Biochemist: The site on this putative SpoIIAA family protein from Gammaproteobacteria combines a strand's polar backbone with a helix bearing both greasy and charged side chains. How does a nanobody satisfy them together?

The target sequence: MAEAKAIRMPRRFDYSSSGDFNLAVTNALGESSHIVLDGEVLDYIDSAGIGLLVMAQKRAQSQQAKVSMINLKPAILEILQLANLQKIIDIR

The starting nanobody: QLQLVESGGGLVQAGGSMRLSCAASGTISGYVMGWHRQAPGKQRELVAKIISGFTIYDDSVKGRFTISRDNTKNTVYLQMNSLKVEDTAVYYCAATKKGGGTPDYWGQGTQVTVSS

Structural biologist: All the structures and binding outcomes here are computed, and none is measured. Initially, binder T55, Y57 and D59 form backbone hydrogen bonds with target R8, A6 and A4, while binder K49, I51, S52, F54 and I56 meet the helix.

Biochemist: What do F54->R and I56->D do in CDR2?

Structural biologist: Predicted binding is weaker. F54 lies against target P10, F13, D20, F21 and A24, and I56 against A24. The variant cannot be placed reliably, but charges probably suit this largely nonpolar patch poorly.

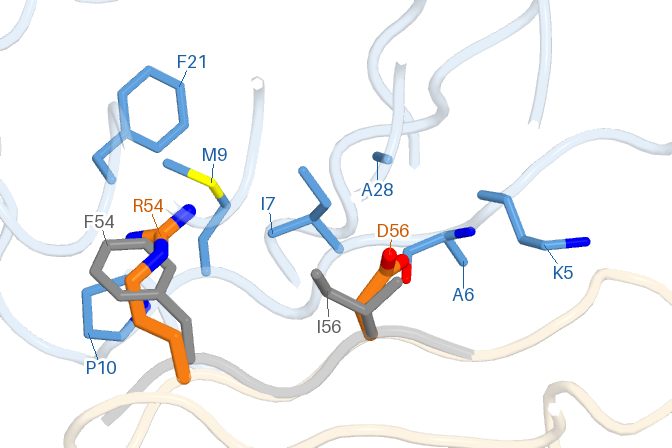
F54->R and I56->D overlaid on the earlier pose near target P10 and F21, with old side chains gray, new ones orange and target residues blue. Dashes in these pictures mark polar contacts in a single prediction; the text counts only contacts that most of the models share.

Biochemist: And G99->W in CDR3?

Structural biologist: It underperforms in silico. Glycine only grazes target L23, and tryptophan yields no dependable pose. The loop may need glycine's smallness or flexibility.

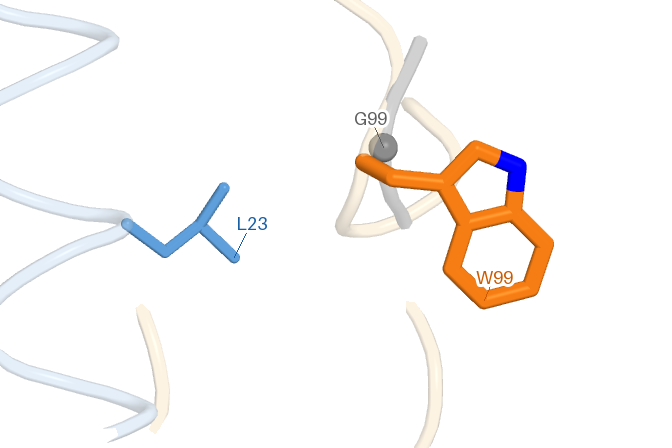
G99->W beside target L23.

Biochemist: What about F54->H with T55->L?

Structural biologist: Predicted affinity falls. Histidine is more polar than the phenylalanine facing target F21, which may matter. With the placement uncertain, I cannot tell whether leucine keeps threonine's backbone bond to target R8.

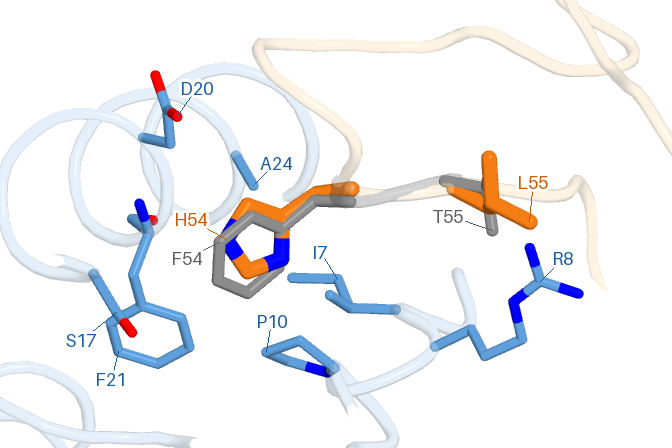
F54->H and T55->L overlaid on the earlier pose near target R8, P10 and F21.

Biochemist: How does G101->V in CDR3 fare?

Structural biologist: Predicted binding is much stronger, making this the current lead. Glycine has no steady contact, while valine brushes target T26 and N27. Such light contact hardly explains the gain; perhaps valine stiffens the loop.

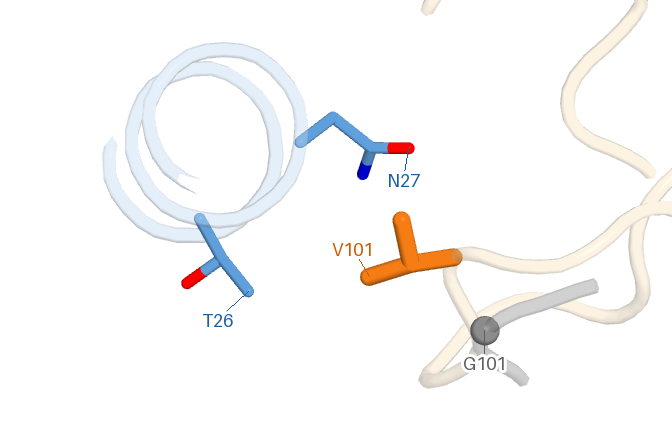
G101->V beside target T26 and N27.

Biochemist: On that background, I51->V with S52->D?

Structural biologist: The pair is predicted to destabilize the complex greatly. I51 rests against target L23, A24 and N27, and S52 hydrogen-bonds to target D20. No trustworthy pose emerges, but valine offers less surface and aspartate could repel D20.

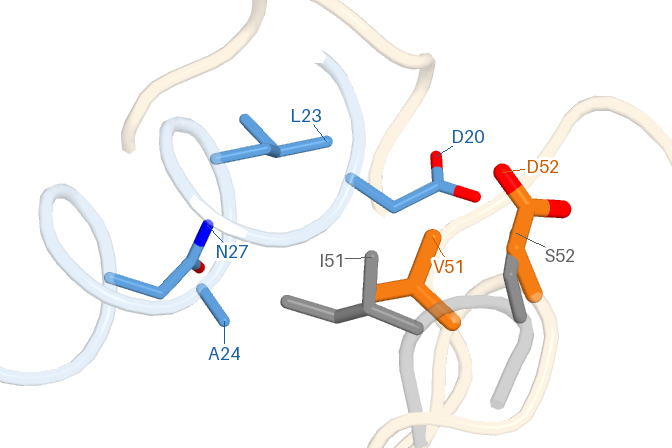
I51->V and S52->D overlaid on the earlier pose near target D20, L23, A24 and N27.

Biochemist: What follows from I56->E and Y57->F?

Structural biologist: Predicted affinity falls sharply, and the new contacts are uncertain. Y57 bonds to target A6 through its backbone, as phenylalanine also could. I therefore suspect the charge replacing isoleucine beside target A24, though neither swap is isolated.

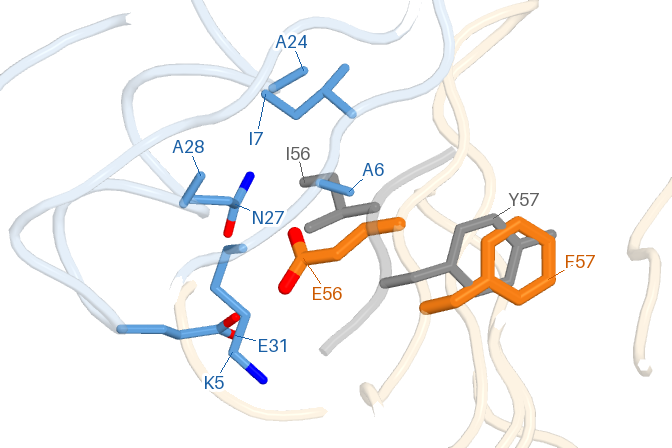
I56->E and Y57->F near target A6 and A24.

Biochemist: And Y57->D with G100->Q in CDR3?

Structural biologist: This variant underperforms in silico. Aspartate keeps the backbone bond to target A6, but glutamine loses glycine's faint touch on target N27. Binder L46 and D58 stop nestling against target K5, and binder K49 against N27. New contacts from binder I56 to N27 and binder K98 to target L23 apparently do not compensate.

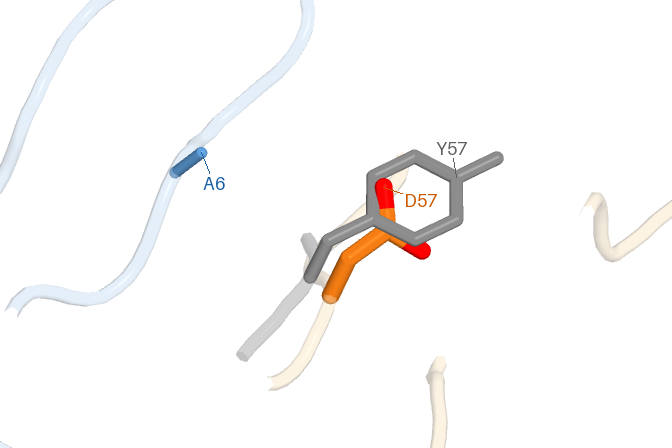
Y57->D beside target A6.

Biochemist: What about S52->R with D58->N, both in CDR2?

Structural biologist: Predicted binding is far weaker, with no settled pose. The swaps remove the hydroxyl that bonds to target D20 and the charge that forms a salt bridge with target K5. Either loss could contribute.

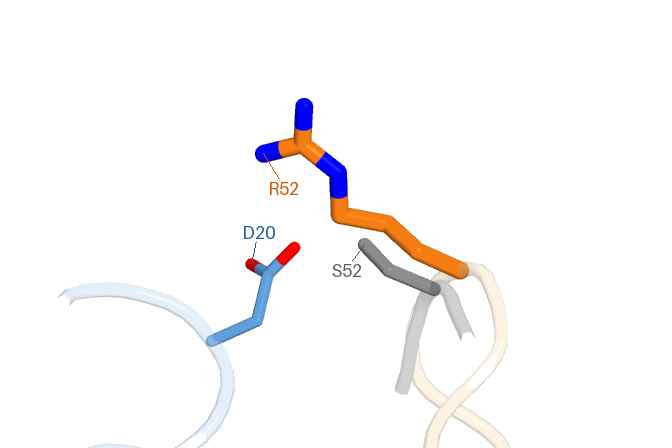
S52->R overlaid on the earlier pose beside target D20.

Biochemist: What does I51->W do alone?

Structural biologist: Predicted affinity drops steeply. Isoleucine fits against target L23, A24 and N27, whereas the tryptophan variant finds no convincing position. Its large rings probably crowd the helix.

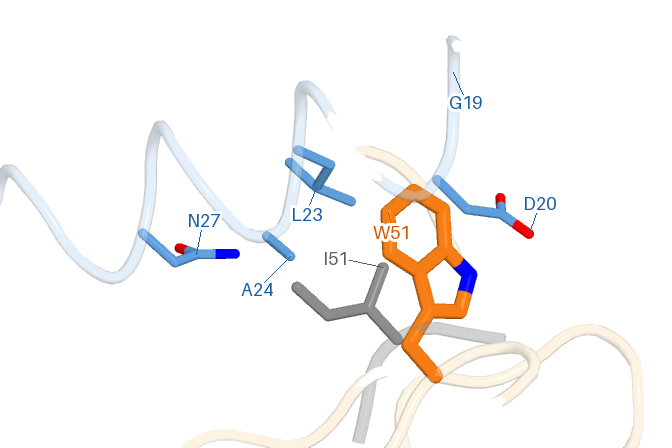
I51->W near target L23, A24 and N27.

Biochemist: And S52->K with D58->Y?

Structural biologist: They underperform heavily in silico. Lysine might in principle replace serine's bond to target D20 with a charge pair, but no reliable pose supports that. Tyrosine also cannot keep the salt bridge to target K5.

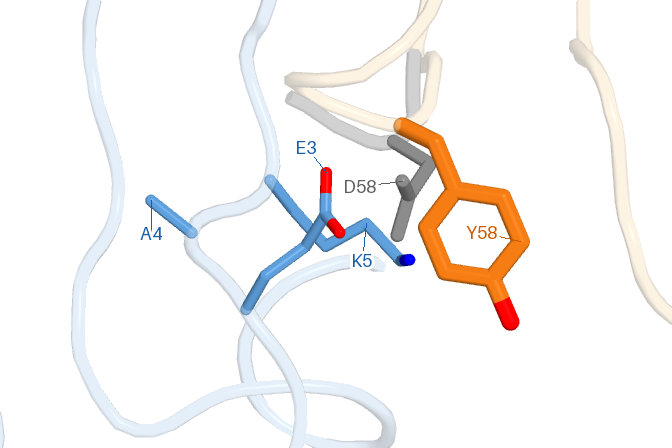
D58->Y near target E3, A4 and K5.

Biochemist: How does F54->L compare?

Structural biologist: Predicted binding is much weaker. Leucine still reaches target P10, D20, F21 and A24, but loses M9, F13 and S17, which phenylalanine contacts in the current lead. A new salt bridge from binder K49 to target E31 does not rescue it. The patch seems to need the ring's size and shape as well as its greasiness.

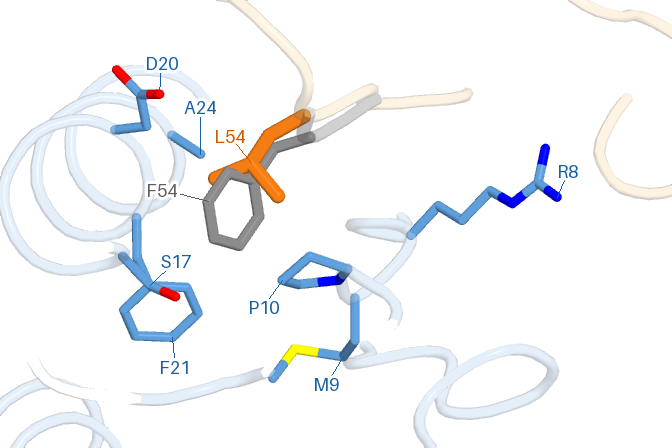
F54->L among target M9, P10, S17 and F21.

Biochemist: What about S52->N with T55->F?

Structural biologist: Predicted affinity rises greatly, and both swaps join the current lead. Asparagine preserves the hydrogen bond to target D20. Phenylalanine keeps the backbone bond to target R8 and also lies against that residue, plausibly because aromatic rings pair well with arginine. Binder I51 now reaches D20 and binder V101 settles against target N27, though binder L46 leaves target K5. Neither swap can take sole credit.

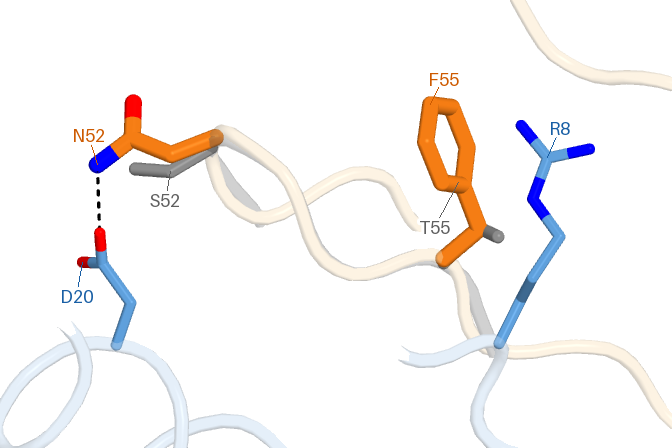
T55->F and S52->N beside target R8 and D20.

Biochemist: From there, I56->Y with V101->H?

Structural biologist: They are predicted to destabilize the complex severely. Isoleucine contacts target A24 and valine target N27. Their replacements cannot be located with confidence, but rings may be too bulky at either spot.

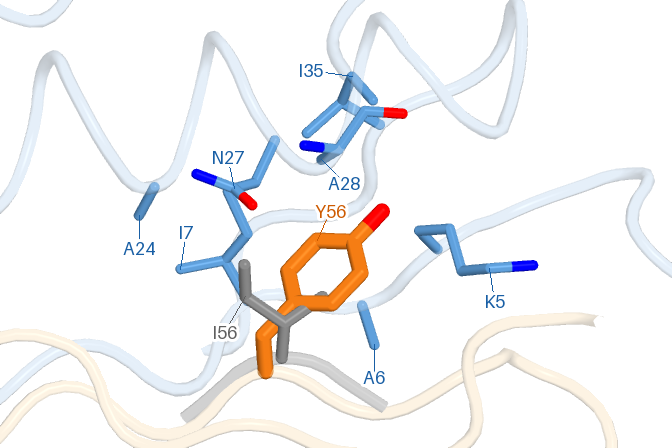
I56->Y overlaid on the earlier pose near target A24, N27 and A28.

Biochemist: And V32->D in CDR1 with N52->G?

Structural biologist: This variant outperforms in silico and becomes the current lead. Position 32 skims target L23 before and after, while glycine gives up the hydrogen bond to target D20 and hardly meets it. The contacts do not explain the gain.

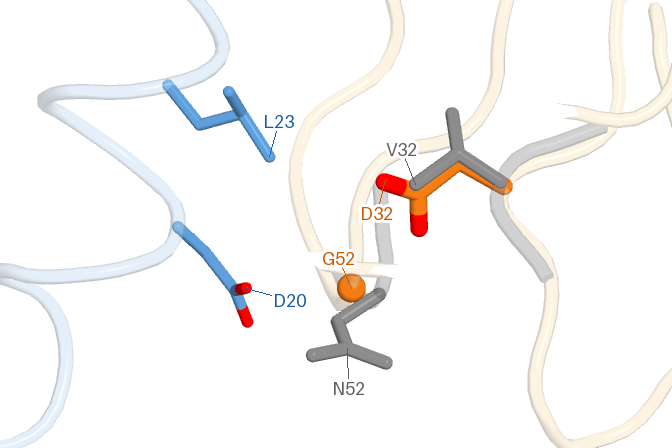
N52->G and V32->D near target D20 and L23.

Biochemist: What happens with I51->T and G52->Y?

Structural biologist: Predicted affinity falls a long way, leaving no clear pose. Threonine is smaller and more polar than the isoleucine spanning target D20, L23, A24 and N27, and tyrosine adds bulk near D20. Both could hurt.

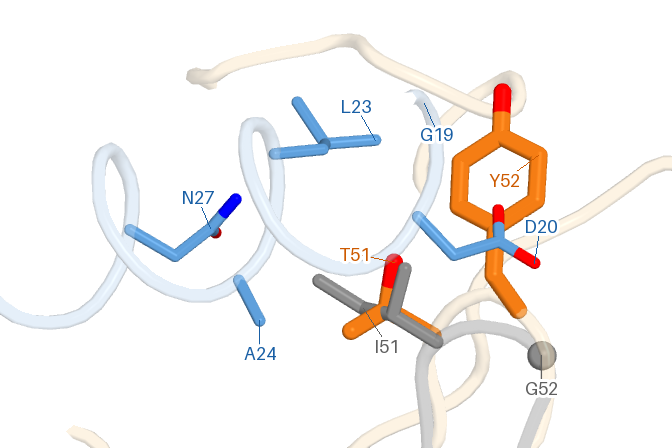
I51->T and G52->Y overlaid on the earlier pose near target D20, L23, A24 and N27.

Biochemist: And G52->F by itself?

Structural biologist: Predicted binding is weaker, although phenylalanine makes fuller contact with target D20 than glycine does. Covering a carboxylate with a nonpolar ring may displace water without replacing its hydrogen bonds.

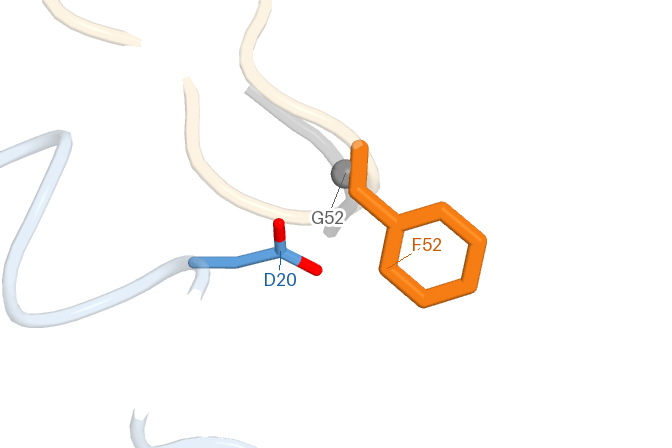
G52->F beside target D20.

Biochemist: What about I51->N with G52->K?

Structural biologist: The pair underperforms by a wide margin in silico. Asparagine only grazes target D20 and L23, losing isoleucine's contacts with A24 and N27. Lysine, like glycine, scarcely meets D20. Lost nonpolar packing is a likely cause.

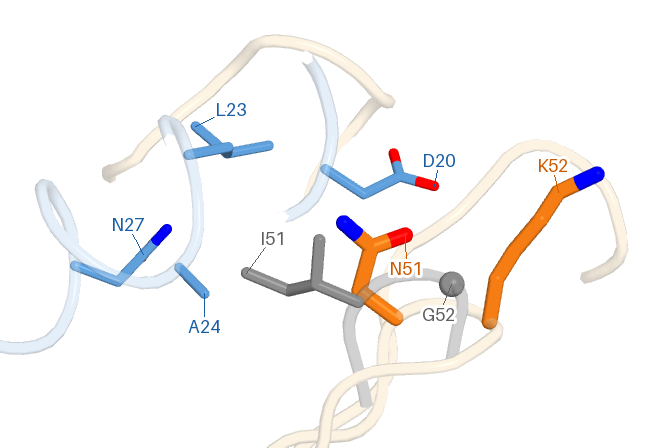
I51->N and G52->K near target D20, L23, A24 and N27.

Biochemist: Which design ranks highest overall?

Structural biologist: The one carrying V32->D, S52->G, T55->F and G101->V relative to the start. Its predicted binding is far stronger, and its interface is modelled confidently.

Its sequence: QLQLVESGGGLVQAGGSMRLSCAASGTISGYDMGWHRQAPGKQRELVAKIIGGFFIYDDSVKGRFTISRDNTKNTVYLQMNSLKVEDTAVYYCAATKKGGVTPDYWGQGTQVTVSS

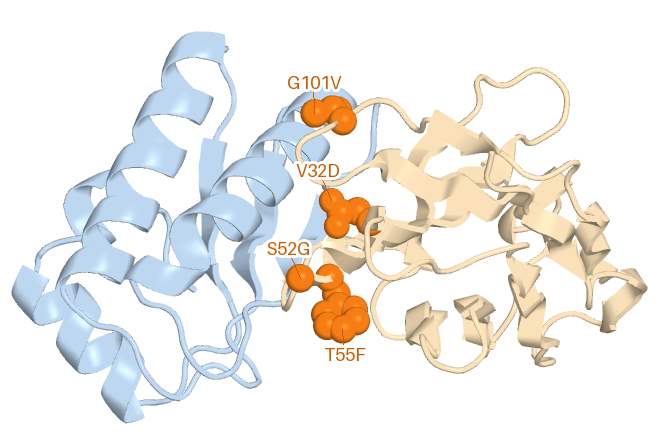
The whole final complex, with the target pale blue, the binder pale orange and side chains that differ from the start as orange spheres.

Biochemist: So what does this target want from a binder?

Structural biologist: The predictions favor a nonpolar CDR2 core: F54 against the patch around target P10, F13 and F21, I51 along the helix, and I56 against target A24. Binder F55, Y57 and D59 supply backbone bonds to target R8, A6 and A4, with the F55 ring available to lean on R8.

Around that core, binder K49 hydrogen-bonds to target N27, and binder D58 and K62 form salt bridges with target K5 and D38. In CDR3, the predictions favor valine at 101 and glycine over tryptophan at 99. At binder position 52 they favor something small and neutral, and a hydrogen bond there appears optional.

They disfavor tryptophan at 51, phenylalanine at 52 and leucine at 54. Paired swaps also argue, less directly, against polar side chains at 51, 54 or 56, a charge at 52, and removing the acid at 58.